The target is a Fic family protein from the Terrabacteria group.

Target sequence: MGGSTTTKPNDVSVAMASLIGKYENKETFSFEDIIEFHYNFEIIHSFHDGNGRVGRLIAFIECLRHGIVPFTIDESIKLFYYRELKEWKNEKGYLIDTCLAGHDKYKKLMGIFEINYSW

Starting binder sequence: MSLIDIAEFLSYIQDAAEDVNDPESLKELYKEAKEFLKDYLPDADDDFLDFAVIIILSELFSPEDGESLIEALKQIAKELRQ

A model of the two together, with the target as the first chain:
């Protein structure tokens, strides 16, 4: 999934600092911007232990910070998600569309918490 | 505060979650997470912060604990607001 273009271990901190710098310098943030950051984070992080939870939770927090309904990747869409990470360089729309489909869990939870989406 | 700090915070909470085995340690972890997120999301009200903390903790714990964990976390949120 991230195996074709993995970052070498001793370059990880430099690559991560560059990624975060580029992202944080943006003037506006769209859902596509957050998914692009998420993709690049997972590519850089591919040499670390874990199942990608940290990367997905960063995307969750960033969606909240920018007033965007967050998404979840449950078992029903997980295989599409992994395949679409591999396809990112060829077609970004696949991953973006799958992540958009993952909004329903959080729409339900936000309703239970009586959270107005706007900040 | 930067996204590097958020990544380190999430890794810390993930590691700390492995050692939670009673309601008081869960409550302390919740309080820690909420205080950290308040610094990153300074404009968020308590409802939004509690929603975020509950989701983060439920995702970092085992999925087998999900439904009962969410109820426990909601109770903690109520207690901490008093």
């Amino acid at each position: 999934m991230g195996g074709s273009t993995t970052t070498k271990p001793n370059d990880v901190s430099v690559a991560m600092a560059s990624l975060i710098g580029k992202y944080e310098n943006k003037e506006t943030f769209s859902f596509e911007d957050i998914i692009e950051f998420h993709y690049n984070f997972e590519i850089i992080h591919s040499f670390h232990d874990g199942n990608g939870r940290v990367g997905r939770l960063i995307a969750f927090i960033e969606c909240l910070r920018h007033g965007i309904v967050p998404f979840t990747i449950d078992e029903s869409i997980k295989l599409f998600y992994y395949r679409e990470l591999k396809e990112w360089k060829n077609e970004k729309g696949y991953l973006i569309d799958t992540c958009l489909a993952g909004h329903d869990k959080y729409k339900k939870l936000m309703g239970i918490f009586e959270i107005n989406y706007s900040w | 505060m930067s996204l590097i700090d958020i990544a380190e915070f999430l890794s810390y909470i993930q590691d700390a979650a492995e050692d939670v085995n009673d309601p008081e340690s869960l409550k302390e972890l919740y309080k820690e997470a909420k205080e950290f997120l308040k610094d990153y999301l300074p404009d968020a009200d308590d409802d939004f912060l509690d929603f975020a903390v509950i989701i983060i903790l439920s995702e970092l714990f085992s999925p087998e604990d999900g439904e009962s964990l969410i109820e426990a976390l909601k109770q903690i949120a109520k207690e901490l607001r008093q």

All structures and outcomes here are computed predictions, and none has been tested by experiment.

The first variant changes the binder's isoleucine 4 to methionine and alanine 7 to isoleucine, both in helix 1. It scores about level with the template, meaning the best design so far, which for now is the starting binder. Met4 rests against the target's Ile20, as Ile4 does. Ala7 only grazes target Val54 and Ile58, whereas the larger Ile7 reaches target Ile20, Phe41 and Ile58. Elsewhere, binder Phe51 loses touch with target Phe60. The added hydrophobic packing brings no net benefit, and neither mutation is kept.

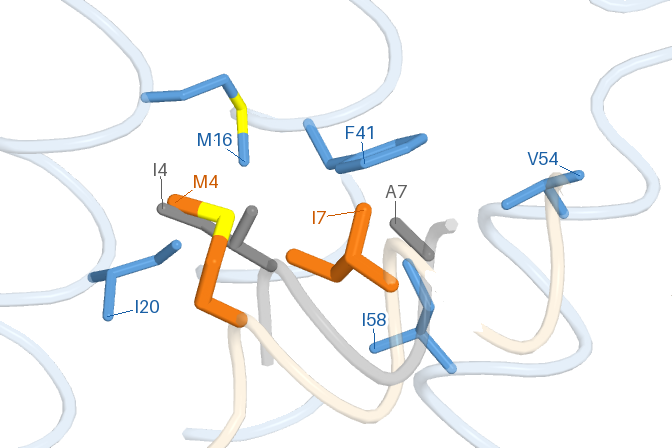
Alanine 7 to isoleucine and isoleucine 4 to methionine, with old side chains in gray, new ones in orange, and target residues including Ile20, Phe41 and Ile58 in blue. Throughout, dashed lines are the polar contacts of just the one model drawn; the text counts only contacts that most of the models share.

In helix 4 of the binder, isoleucine 70 to glutamate is predicted to be helpful. Ile70 has no stable partner on the target, while Glu70 forms a salt bridge with target Lys108 and lies against target Ile112. Glutamate suits such a site because its methylene groups can touch a hydrophobic neighbor while its carboxylate meets a positive charge.

The binder also shifts. Its Leu41, Ala52 and Glu59 gain packing against target Leu64, Phe60 and Arg53, respectively, while its Phe51 leaves target Phe60 and Ile115 and its Lys74 leaves target Phe113. The gain may come from the new charge pair, the new position, or both. This variant becomes the template.

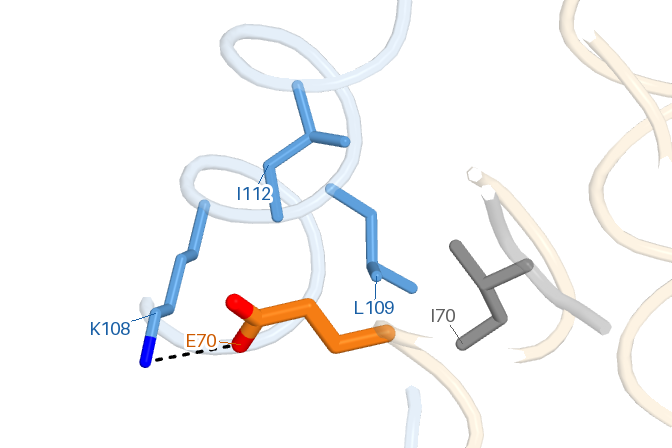
Isoleucine 70 to glutamate beside target Lys108, Leu109 and Ile112, with the old binder overlaid on the new pose.

Phenylalanine 51 to tyrosine, in helix 3, is combined with glutamate 64 to aspartate, in the following loop. The result is a large predicted loss. Binder Phe51 sits among target Tyr106, Leu109, Met110 and Phe113, and Tyr51 trades Phe113 for Ile115. Binder Glu64 lightly touches target Arg53 and Lys78, while the shorter Asp64 makes no lasting contact. As the binder moves, its Ser62 loses a backbone hydrogen bond with target Arg53, and its Leu69 comes away from target Thr72 and Leu109. A hydroxyl may fit poorly in the hydrophobic cluster, and aspartate may fall short of the basic residues, but the effects cannot be separated. The template stays.

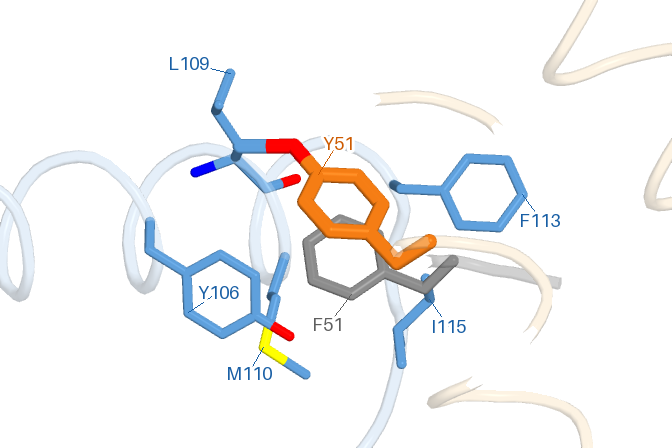
Phenylalanine 51 to tyrosine, with target Tyr106, Leu109, Met110, Phe113 and Ile115.

Made alone, phenylalanine 51 to valine scores below the template. Val51 also exchanges target Phe113 for Ile115, and the binder again shifts. Its Glu59 loses a salt bridge with target Arg56, and its Glu59 and Ser62 both lose their hold on target Arg53. New packing elsewhere, such as binder Phe48 on target Trp119, does not make up the difference. One reading is that the phenyl ring helps hold this template where its more distant polar contacts can form. Phe51 is retained.

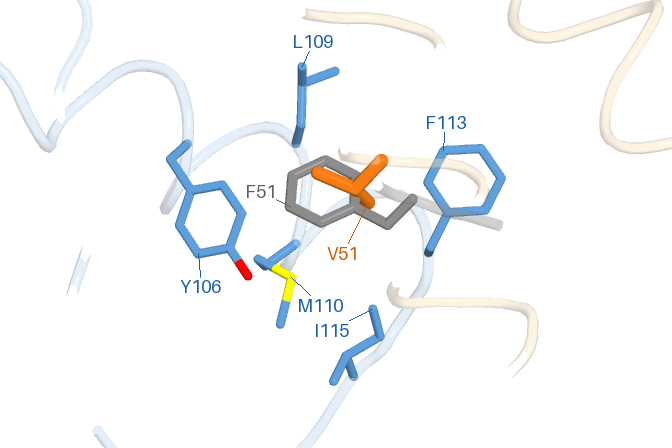
Phenylalanine 51 to valine, with target Tyr106, Leu109, Met110, Phe113 and Ile115.

Further along helix 3, glutamate 59 to leucine is expected to reduce affinity. Glu59 lies against target Arg53 and Leu57 and pairs its charge with target Arg56. Leucine preserves only the contact with Leu57. Binder Leu10 also parts from target Val54, and binder Ala52 from target Phe60. This arginine-rich spot appears to favor an acid over a purely hydrophobic side chain, and the mutation is dropped.

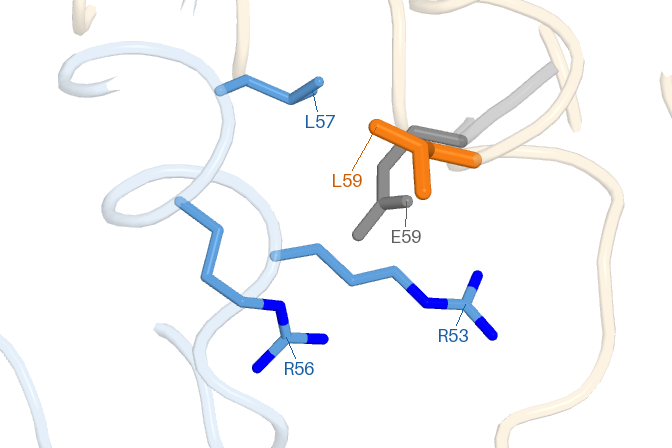
Glutamate 59 to leucine, next to target Arg53, Arg56 and Leu57.

Aspartate 47 to serine, also in helix 3, is predicted to be harmless. Neither side chain consistently touches the target, so removing the charge breaks no interface contact. With no gain either, the template is unchanged.

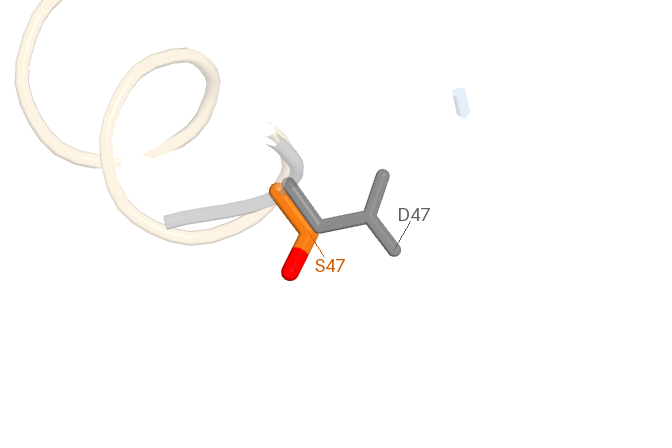
Aspartate 47 to serine, with no target residue near enough to draw.

Isoleucine 4 to methionine, now by itself, scores about the same as the template. The longer side chain keeps target Ile20 and extends to target Met16, while binder Ala52 slips off target Phe60. Either hydrophobic residue seems adequate for covering Ile20, and Ile4 stays.

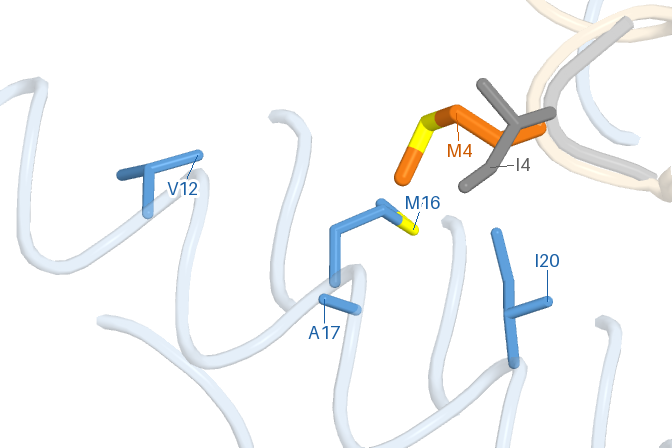
Isoleucine 4 to methionine, near target Val12, Met16, Ala17 and Ile20.

The next variant pairs serine 11 to methionine in helix 1 with leucine 37 to methionine in helix 2. Together they are predicted to be tolerated. Ser11 has no regular partner, whereas Met11 reaches target His45. Met37 takes over the leucine's contact with target Ile61, and binder Ala52 again loses target Phe60. A new contact need not improve a design, and this pair is not carried forward.

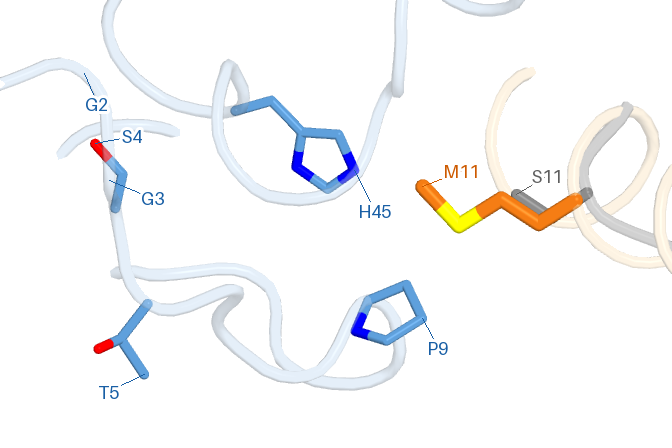
Serine 11 to methionine, with target residues including Thr5, Pro9 and His45.

Changing phenylalanine 48 to glutamate and isoleucine 56 to threonine, both in helix 3, gives a predicted gain. Phe48 leans on target Leu64, but Glu48 has no persistent contact. Ile56 touches target Leu57 and Ile61, and the smaller Thr56 keeps only Leu57. Binder Ile55 gains target Thr72, while packing is lost between binder Ala52 and target Phe60 and between binder Glu59 and target Arg53.

These changes, mostly losses, do not readily explain the result. Less bulk might let the helix settle more comfortably, but neither mutation can be credited alone. Both join Glu70 in the new template.

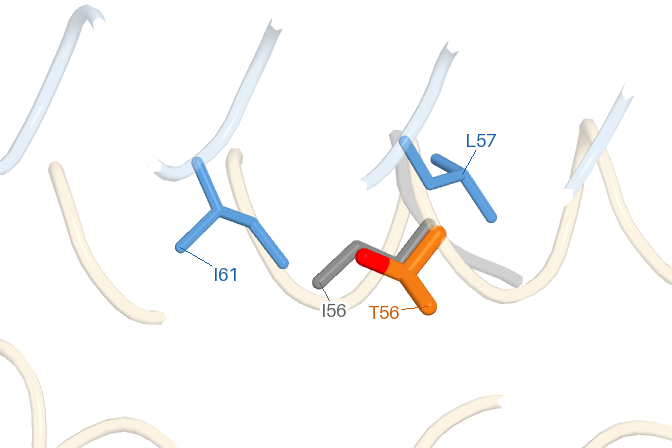
Isoleucine 56 to threonine, beside target Leu57 and Ile61.

On this template, isoleucine 4 to methionine with phenylalanine 51 to valine is predicted to be neutral. Met4 touches target Met16 and Ile20. This time Val51 keeps all the phenylalanine's target partners, including Phe113, which may be why valine is now tolerated. Binder Asp47 and Glu48 also come against target Met110, and Asp47 against target Phe113. In exchange, binder Leu69 loses target Thr72 and Leu109, and binder Glu70 loses its salt bridge with target Lys108. Neither mutation is adopted.

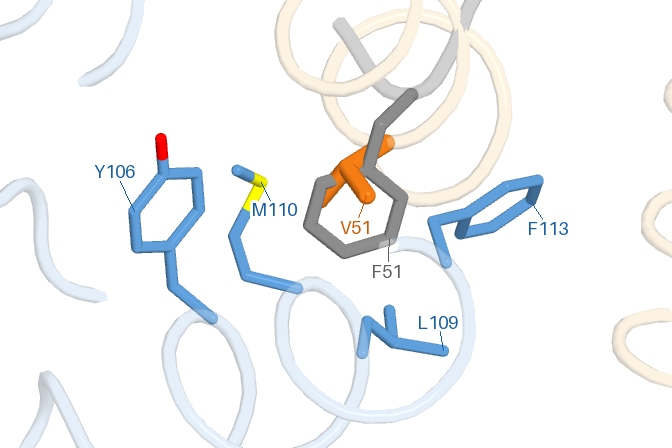
Phenylalanine 51 to valine, among target Tyr106, Leu109, Met110 and Phe113.

Alanine 7 to valine in helix 1, together with alanine 52 to methionine in helix 3, is predicted to be harmful. Both alanines merely brush the target. Val7 packs against target Phe41, and Met52 against target Phe60 and Leu64. Binder Glu59 gains a backbone hydrogen bond with target Arg53, but binder Leu41 loses target Leu64 and binder Ile55 loses target Thr72. Methionine may crowd a closely fitting surface. The earlier tolerance of isoleucine at position 7 fits that idea, though no variant isolates Met52. Both alanines remain.

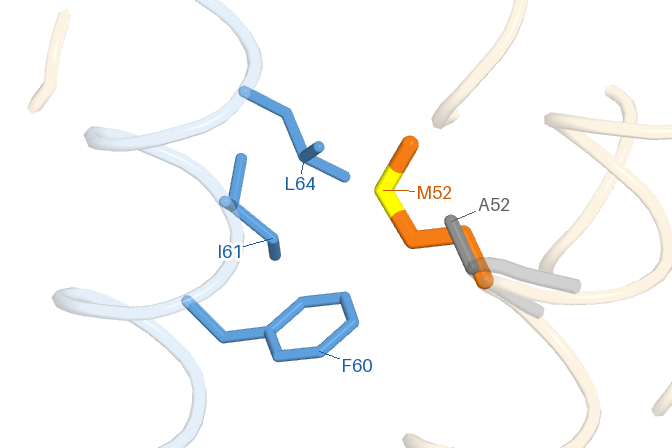
Alanine 52 to methionine, facing target Phe60, Ile61 and Leu64.

As a single mutation on the current template, isoleucine 4 to methionine makes no appreciable predicted difference. Met4 holds target Ile20 and now adds target Ala17. Reaching past Ile20 again seems to offer little, and the template stands.

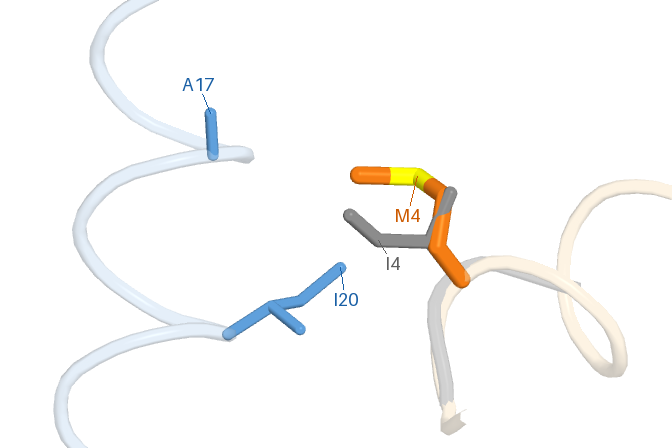
Isoleucine 4 to methionine, with target Ala17 and Ile20.

In the loop after helix 1, asparagine 21 to arginine scores on a par with the template. Neither residue engages the target in a sustained way, so the added positive charge has no partner across the interface. Asn21 stays.

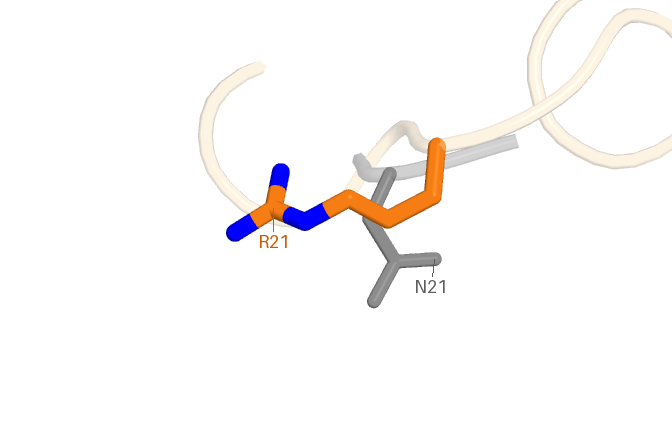
Asparagine 21 to arginine, with no target residue close enough to show.

Phenylalanine 51 to valine, alone on the current template, is predicted to be tolerated. Val51 again keeps target Tyr106, Leu109, Met110 and Phe113. Binder Asp47 gains target Met110 and Phe113, and binder Ile6 gains target Ile61, perhaps offsetting the lost packing of binder Leu69 and the broken salt bridge of binder Glu70. The same mutation is a predicted loss before Glu48 and Thr56 arrive, so its effect depends on the surrounding sequence. The template keeps Phe51.

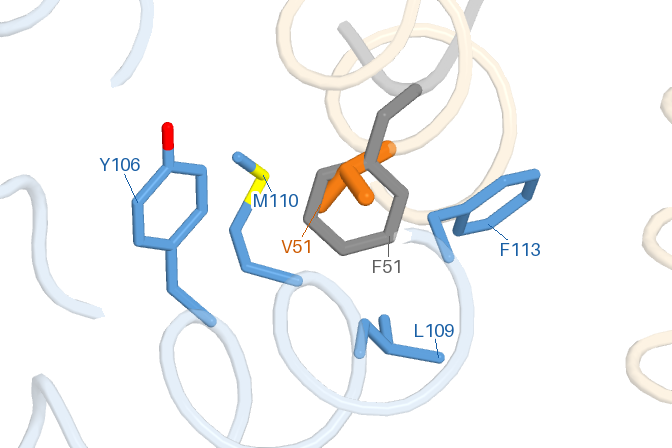
Phenylalanine 51 to valine, shown against target Tyr106, Leu109, Met110 and Phe113.

A variant with phenylalanine 51 to leucine and threonine 56 to valine scores below the template. Val56 touches target Leu57 just as threonine does, but Leu51 loses target Phe113. Binder Asp47 moves against Phe113 and close to target Glu114, where like charges may repel. Binder Leu60 also loses its backbone hydrogen bond with target Arg53, and binder Leu69 leaves target Thr72 and Leu109. The contacts cast suspicion on position 51, although this pair alone cannot settle the matter. Both mutations are dropped.

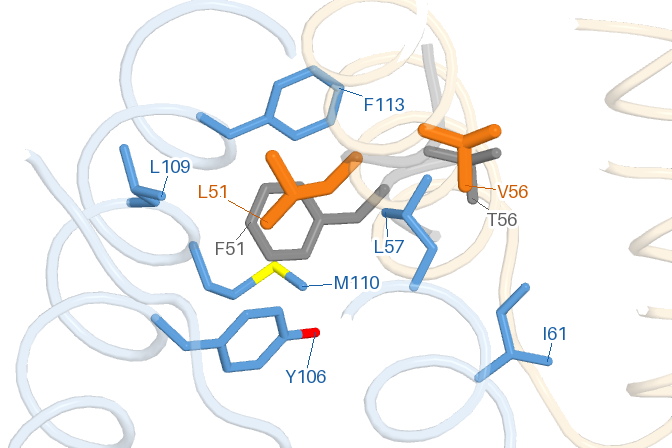
Phenylalanine 51 to leucine and threonine 56 to valine, with target Leu57, Ile61, Tyr106, Leu109, Met110 and Phe113.

Aspartate 47 to serine returns on the current template and is again predicted to be harmless. With Phe51 in place, neither residue at binder position 47 settles against the target, which probably explains the indifference. The template is unchanged.

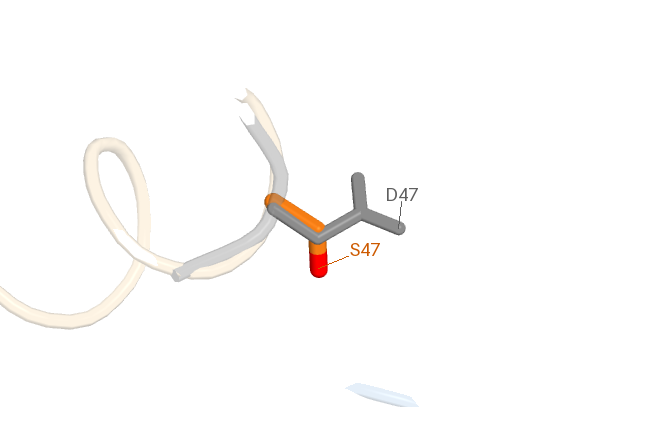
Aspartate 47 to serine, with no target residue within drawing range.

Phenylalanine 51 to leucine, by itself, is predicted to be damaging. Leu51 keeps target Tyr106, Leu109 and Met110 but not Phe113, and binder Asp47 again approaches target Glu114. Binder Ile55 and Leu69 both lose target Leu109, and Leu69 also loses target Thr72. Leucine is thus enough for a loss without Val56, and it is rejected. Size alone is an unlikely cause, since this template tolerates the smaller valine. The more consistent pattern is that, among variants at position 51, those whose new side chain loses target Phe113 score lower, while those that keep it stay level.

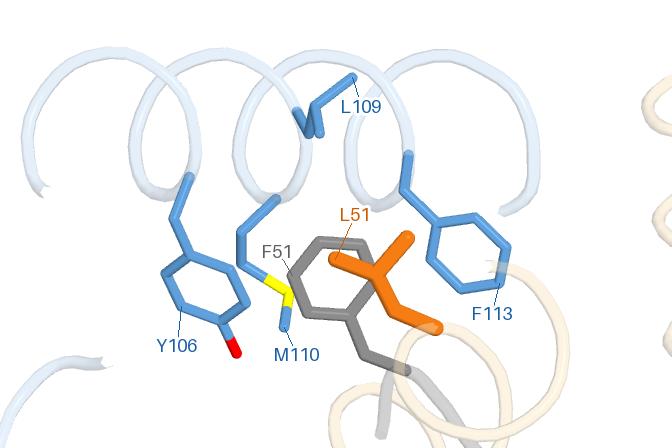
Phenylalanine 51 to leucine, among target Tyr106, Leu109, Met110 and Phe113.

Serine 2 to histidine, near the binder's amino terminus, comes with tyrosine 40 to asparagine in helix 2. The variant scores about level with the template. Tyr40 packs against target Ile61 and Arg65 and hydrogen bonds with target Glu62 and Arg65, whereas Asn40 scarcely reaches Arg65. Ser2 only skims target Glu24, but His2 makes a backbone hydrogen bond with it and rests on Arg65. Binder Ile6 also gains target Ile61. These additions may compensate for the missing tyrosine, so the pair does not show that Tyr40 is dispensable. Neither mutation is kept.

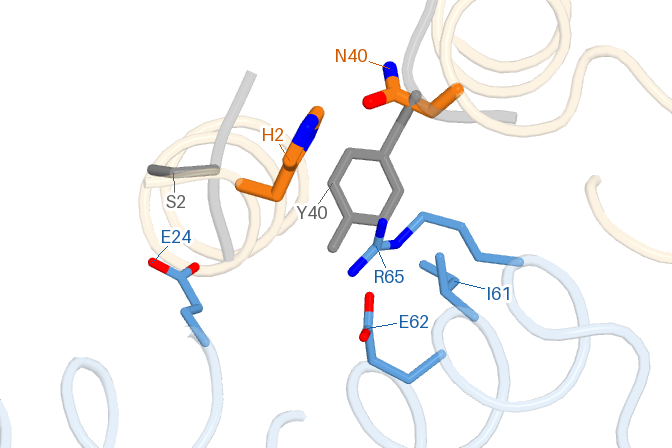
Tyrosine 40 to asparagine and serine 2 to histidine, with target Glu24, Ile61, Glu62 and Arg65.

The best design overall carries isoleucine 70 to glutamate, phenylalanine 48 to glutamate and isoleucine 56 to threonine. It scores far above the starting binder, and its interface is predicted with confidence.

Final binder sequence: MSLIDIAEFLSYIQDAAEDVNDPESLKELYKEAKEFLKDYLPDADDDELDFAVIITLSELFSPEDGESLEEALKQIAKELRQ

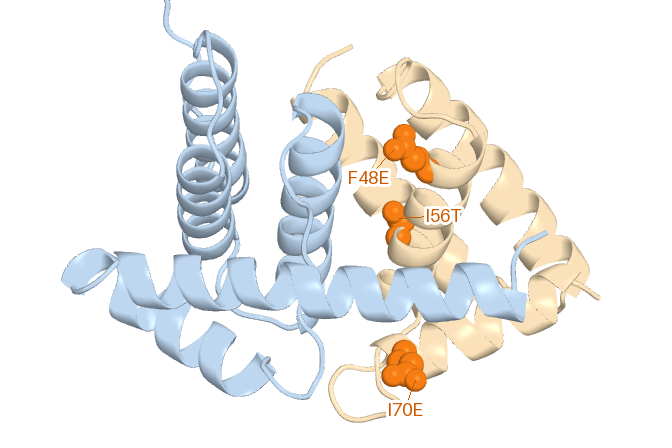
The whole final complex, with the target in pale blue, the binder in pale orange and side chains that differ from the start as orange spheres.

For this target, the predictions favor hydrophobic packing supported by well-placed acids. Binder Leu3 and Ile4 cover target Ile20, while binder Leu10, Leu37, Tyr40 and Leu41 line the target helix running from Val54 to Arg65. Binder Phe51, Ile54, Ile55, Leu69 and Leu73 cover the patch around target Leu109 and Phe113. Glutamate is favored at binder position 59, facing target Arg56, and at 70, facing target Lys108. In the final model, binder Glu64 also forms salt bridges with target Arg53, Arg56 and Lys78. Binder Glu48 and Thr56 are favored as a pair.

At binder position 51, phenylalanine is the most dependable choice, with valine tolerated only alongside that pair. The predictions argue against leucine at 51 or 59, against Val7 combined with Met52, and most strongly against Tyr51 combined with Asp64. They show no benefit from the extra hydrophobic reach tried in helix 1, or from the changes at binder positions 21 and 47.